Tuning a minibinder against a Sphingomonas TonB domain protein

The target is a TonB C-terminal domain-containing protein from Sphingomonas.

Target sequence: MDWTTLPDLPYRTAPQMTPAMHDWARGQVRARKCRARRLVDGRPAVRVEVAVLVHSEDGVRATIPRAIGCPSIEQYAAGLVAGFSRNNLTQRTAAPGAAWYRATVTFAWRQ

Starting binder: NEKDANASPKARKDLREDARIYVRMFLPKGFSIEQIADMMFFGFSEFSEEKIRETLEEAAAEQ

A model of the two together, with the target as the first chain:
């Protein structure tokens, strides 16, 4: 999978992260199941890219998280993207047949 | 809840089916029902959070 060439998944309505989602990711880092290698607005962060297979007639058919060495956060991000994309993609993304897109989930928290 | 009473039969079927898939996929990986519900809240906003959690609990009990 060439992640650099994947078009962004075009949500009709931008999904919203909840504090609980961010807090859970912080717990994974504190438990040493992941390393927060990023800062987002000065906050520790983990960013997960998720490949999304979209069929023009069936919608989202698969989500595959990019491996970043954090299996629990990768799986959670894939589940979140599947939920965020349910009935929430613009018609312009429904190319005939199937295509892969990239969605990004960023977990960020106060230390 | 009035949202739950107004949901279509199709939407109710989709919720039950997706709840089973989510439970089968994520419960064995160590995610709690509450975390799985978080994955579903946005996409199933026609339902209350309580209904989504209850549906997930029902799906978990079926295994």
């Amino acid at each position: 999978m060439d992640w650099t060439t994947l078009p962004d998944l075009p949500y009709r309505t931008a999904p919203q992260m909840t504090p609980a989602m961010h807090d859970w990711a912080r717990g994974q880092v504190r438990a040493r199941k992941c390393r927060a290698r990023r800062l987002v607005d000065g906050r520790p962060a983990v960013r997960v890219e998720v490949a999304v297979l979209v069929h023009s007639e069936d919608g989202v058919r698969a989500t595959i998280p990019r491996a970043i060495g954090c299996p629990s956060i990768e799986q959670y991000a894939a589940g979140l993207v599947a939920g965020f994309s349910r009935n929430n993609l613009t018609q312009r993304t429904a190319a005939p047949g199937a295509a892969w897109y990239r969605a990004t989930v960023t977990f960020a928290w106060r230390q | 809840n009035e949202k739950d009473a107004n949901a279509s039969p199709k939407a109710r079927k989709d919720l039950r089916e997706d709840a089973r898939i989510y439970v089968r996929m994520f419960l064995p990986k160590g995610f709690s029902i509450e975390q799985i519900a978080d994955m579903m809240f946005f996409g199933f906003s026609e339902f209350s959070e309580e209904k989504i959690r209850e549906t997930l609990e029902e799906a978990a009990a079926e295994q």

All structures and binding changes described here are computed predictions, not measurements.

The first round makes the binder substitutions D14K and D18E. Asp14 forms a salt bridge with the target's Arg86, which Asp18 only grazes. Once both are in the sequence, predicted affinity is far lower, so the starting design stays the baseline. Lys14 hardly reaches Arg86, probably because like charges repel, and Glu18 makes no lasting contact. The binder also loses a hydrogen bond from Tyr22 and a salt bridge from Glu46.

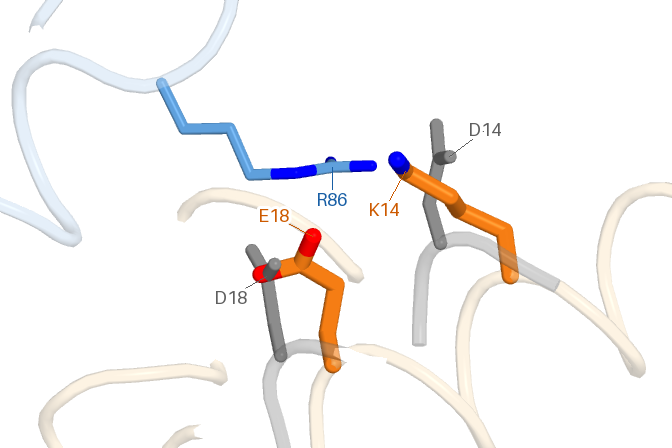
D14K and D18E beside target Arg86, with old side chains gray, new ones orange and target residues blue. Throughout, dashed lines are the polar contacts of just the one model drawn; the text goes by what most predictions agree on, which may be fewer bonds.

Round two pairs D18E with F26K, replacing a ring that rests on target Gly79. Here the pair sharply lowers predicted binding and is dropped. No reliable bound arrangement emerges. Glycine leaves the target's helix backbone exposed, and a ring plausibly covers it better than a charged lysine.

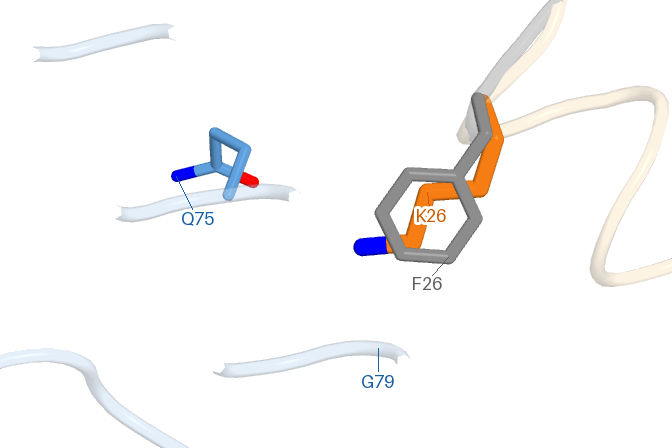
F26K with target Gln75 and Gly79.

Round three tries E17R and Y22F. Glu17 has no stable contact, while Tyr22 hydrogen-bonds to the backbone of target Gly83. When these enter the baseline, modelled binding is greatly improved, and both are kept. Phe22 lies against target Ala82, and Arg17 finds no steady partner. Losing the hydroxyl may let the ring settle on a nonpolar spot, though the charge reversal could also contribute.

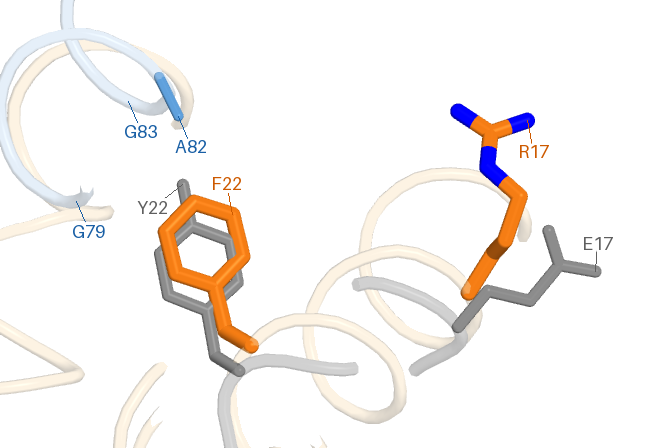
Y22F and E17R with target Gly79, Ala82 and Gly83.

Round four brings M39K and F44Y. Met39 nestles against target Tyr76, Gly79 and Leu80, and Phe44 against target Arg86. Introducing them into the binder greatly lowers its predicted affinity, and neither is kept. The binder cannot be placed with confidence. Burying a charge in a hydrophobic patch is a likely cost, although the added hydroxyl may matter too.

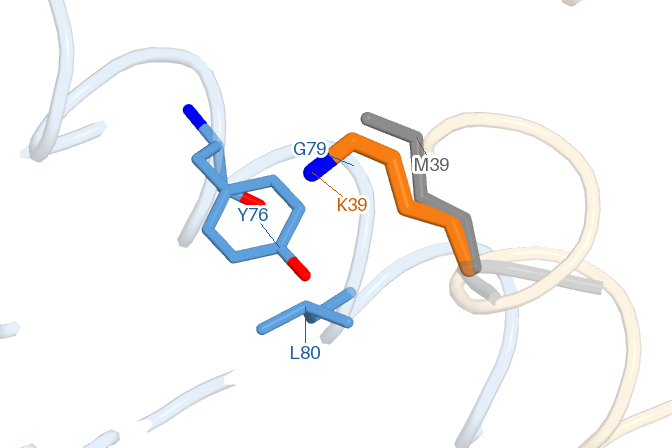
M39K laid onto the earlier design's pose, with target Tyr76, Gly79 and Leu80.

Round five tests Q35M and E46D. Gln35 leans on target Trp24, and Glu46 forms a salt bridge with target Arg86. Swapped into the baseline, they impair computed binding and are discarded. Met35 touches target Trp24 and Tyr76, but Asp46 loses the bridge, presumably for lack of reach. The binder's Asp18 now pairs with Arg86, while its Arg17 brings a like charge close by.

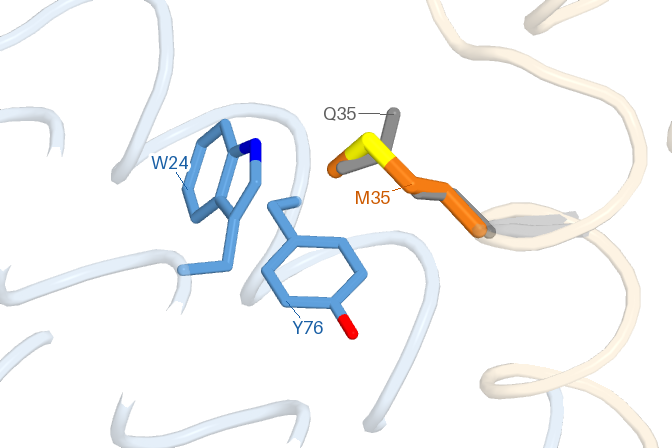
Q35M with target Trp24 and Tyr76.

Round six combines D18E with F22Y. Asp18 brushes target Arg86, and Phe22 sits on target Ala82. Introducing the pair is expected to lower binding steeply, so the baseline stands. Glu18 loses touch, and Tyr22 only skims target Gly79, Ala82 and Gly83. This fits a preference for phenylalanine at position 22, but D18E could share the blame.

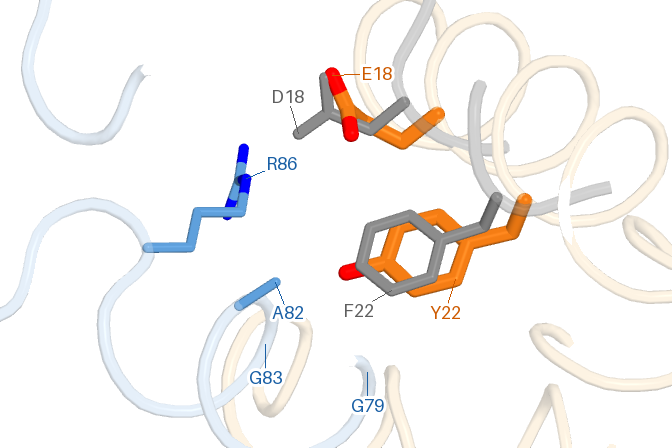
F22Y and D18E with target Gly79, Ala82, Gly83 and Arg86.

In round seven, M39L and E46V replace the methionine on target Tyr76, Gly79 and Leu80 and the glutamate paired with target Arg86. Once they are in place, computed affinity is much lower, and both are set aside. There is no dependable complex to inspect, but valine cannot form a salt bridge, and branched leucine may fit less well than flexible methionine.

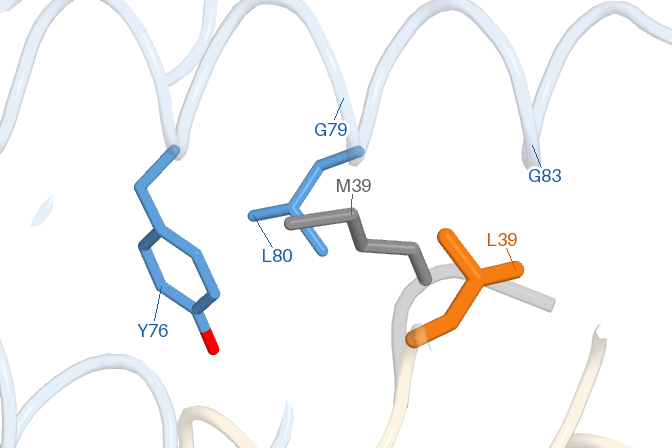
M39L with target Tyr76, Gly79, Leu80 and Gly83.

Round eight makes D14E and F26M, where Asp14 pairs with target Arg86 and Phe26 covers target Gly79. Here the substitutions keep predicted binding about steady, and the baseline is unchanged. Glu14 preserves the salt bridge. Met26 only brushes target Gln75 and Gly79, but the binder's Phe22 now rests on Gly79, which may compensate.

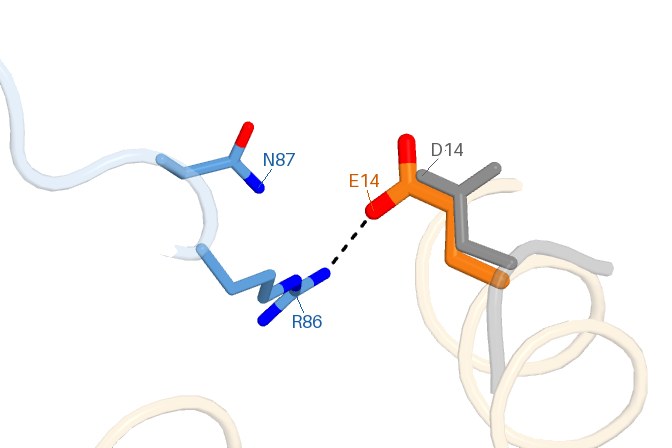
D14E with target Arg86 and Asn87.

Round nine tries D38H and E57R. Asp38 lightly touches target Met21, Tyr76 and Leu80, while Glu57 has no regular contact. When both are introduced, predicted binding is improved, and they join the baseline. His38 adds only glancing contacts with target Thr18 and Ala20, and Arg57 gains none, so the contacts explain little. Removing a negative charge beside nonpolar residues may help.

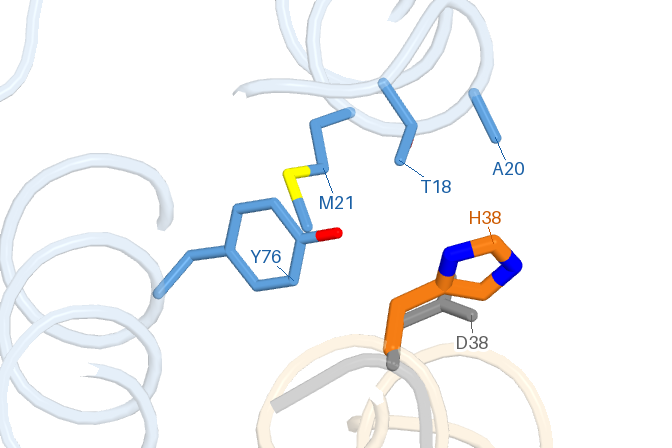
D38H with target Thr18, Ala20, Met21 and Tyr76.

In round ten, F26S and F44D replace the rings lying on target Gly79 and Arg86, respectively. Introducing them lowers the binder's modelled affinity severely, and neither carries forward. Where the binder sits becomes uncertain. Aspartate could in principle pair with arginine, but two small polar side chains probably cannot make up for the lost packing.

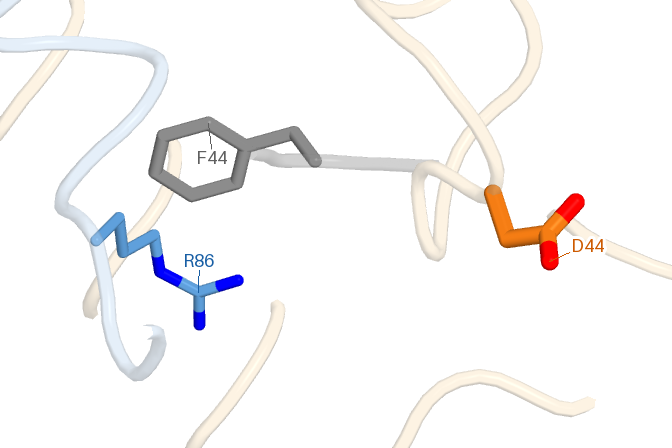
F44D laid onto the earlier design's pose, with target Arg86.

Round eleven couples Q35M with F42I. Gln35 contacts target Trp24, and Phe42 fits against target Thr13, Pro15 and Phe84. Swapped into the baseline, the pair badly impairs predicted binding and is rejected. No trustworthy pose results. Since the binder still docked with Q35M in round five, suspicion falls on isoleucine, which may be too short to span the ring's site.

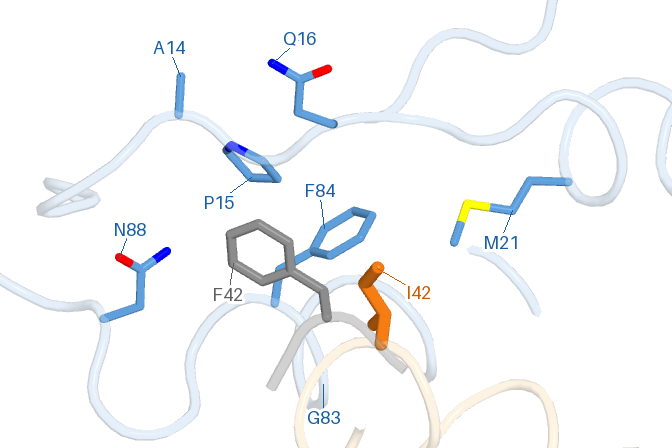
F42I with target residues including Pro15, Met21 and Phe84.

Round twelve tests D18W and M25R. Asp18 just reaches target Arg86, and Met25 has no consistent partner. Introducing the two is predicted to raise binding, and both are retained. Trp18 lies across target Ala82 and Arg86, while Arg25 hydrogen-bonds to the backbone and side chain of target Thr63. Together these gains seem to outweigh a lost hydrogen bond between binder Lys29 and target Gln75.

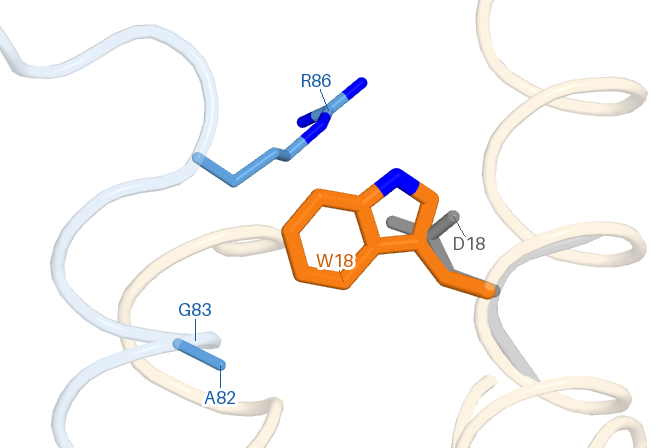
D18W with target Ala82, Gly83 and Arg86.

Round thirteen makes W18N and Q35K, changing the tryptophan on target Ala82 and Arg86 and the glutamine on target Trp24. Once they are in the sequence, expected affinity is far lower, so the baseline holds. The binding geometry is unresolved. Asparagine lacks tryptophan's broad face, and lysine may be a poor neighbor for Trp24 here.

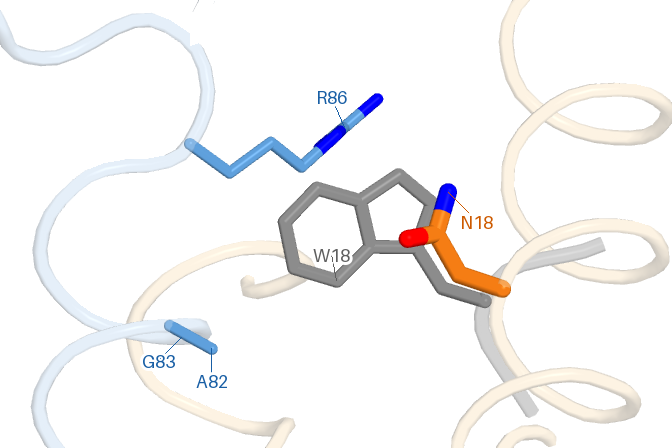
W18N with target Ala82, Gly83 and Arg86.

Round fourteen brings R25M and F42L. Arg25 hydrogen-bonds to target Thr63, and Phe42 meets target Thr13, Pro15 and Phe84. Here the pair strongly lowers computed binding and is dropped. No convincing complex forms. Methionine gives up the hydrogen bonds, but earlier designs docked with Met25, which again suggests that the ring at position 42 matters.

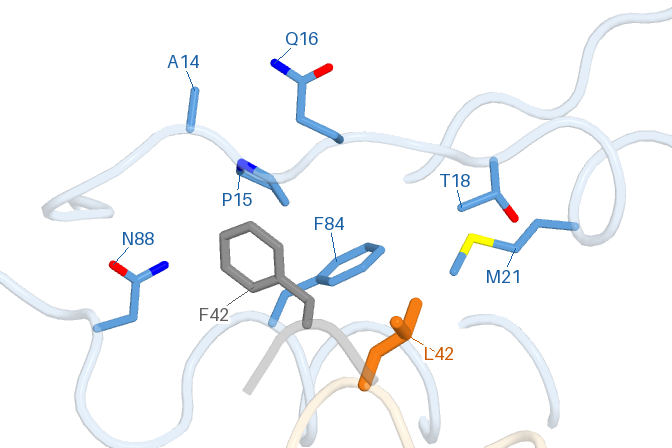
F42L with target residues including Pro15, Met21 and Phe84.

Round fifteen tries H38I and M39Y. His38 skims target Thr18, Ala20, Met21, Tyr76 and Leu80, while Met39 rests on target Tyr76, Gly79 and Leu80. When these enter the baseline, modelled binding is greatly weakened, and neither stays. Ile38 loses contact, Tyr39 keeps only Tyr76, and binder Phe42 comes off target Thr13. Tyrosine may be too bulky, shifting the helix that carries all three binder residues.

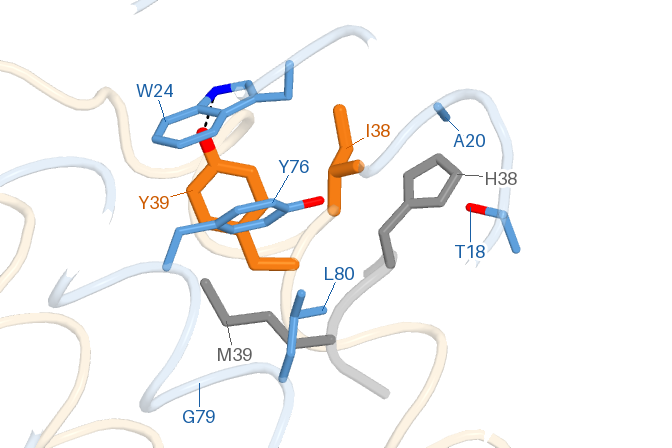
M39Y and H38I with target Thr18, Ala20, Trp24, Tyr76, Gly79 and Leu80.

Round sixteen combines F42Y and F44E. Phe42 occupies the site made by target Thr13, Pro15 and Phe84, and Phe44 flanks target Arg86. Introducing them into the binder cuts its predicted affinity sharply, and both are discarded. The pose is too uncertain to read. A hydroxyl may crowd the first site, while glutamate removes the ring from the second.

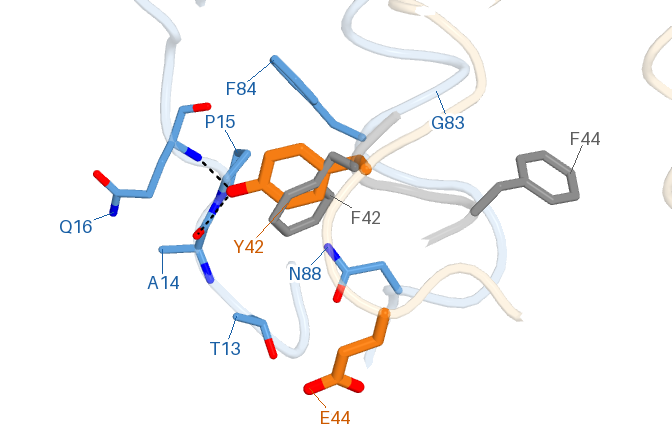
F42Y and F44E with target residues including Thr13, Pro15 and Phe84.

Round seventeen tests D14N and F44H. Both original residues engage target Arg86, Asp14 by charge and Phe44 by packing. Swapped into the baseline, they heavily impair predicted binding and are not kept. His44 still lies against Arg86, but Asn14 scarcely touches it, and binder Trp18 slips off target Ala82. The lost salt bridge is a likely cause, consistent with the results for lysine and glutamate at position 14.

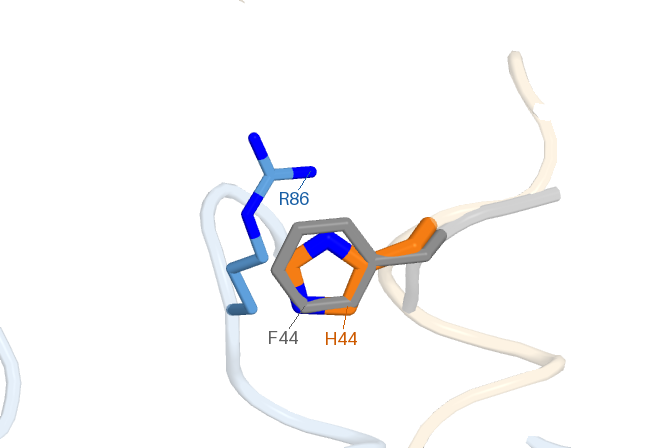
F44H with target Arg86.

The best design comes from round twelve. It carries E17R, D18W, Y22F, M25R, D38H and E57R, and is predicted to bind far better than the start, with a confidently modelled interface.

Final binder: NEKDANASPKARKDLRRWARIFVRRFLPKGFSIEQIAHMMFFGFSEFSEEKIRETLREAAAEQ

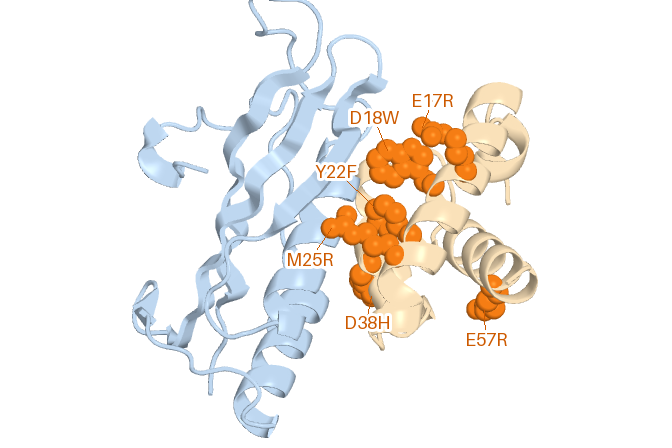
The final complex, with the target pale blue, the binder pale orange and side chains that differ from the start as orange spheres.

The predictions favor a binder that surrounds the target's Arg86 with both acids and rings: aspartate or glutamate at position 14, glutamate at 46, tryptophan at 18 and phenylalanine at 44, plus a backbone hydrogen bond from binder Gly43. Along the target helix from Gln75 to Phe84, they favor nonpolar cover from phenylalanine at 22, phenylalanine or methionine at 26, methionine at 39 and phenylalanine at 42, which also reaches target Thr13 and Pro15. The binder's Lys29, Phe31 and Gln35 extend the interface over target Trp24, Gln75 and Tyr76, though the first two are never varied, and its Arg25 adds hydrogen bonds to target Thr63.

Because the substitutions come in pairs, each single preference is an inference. With that caution, the predictions argue against removing the negative charge at 14, shortening the side chain at 46, trading the interface rings for small polar or charged residues, and replacing the binder's Met39 or Phe42, even with close chemical relatives.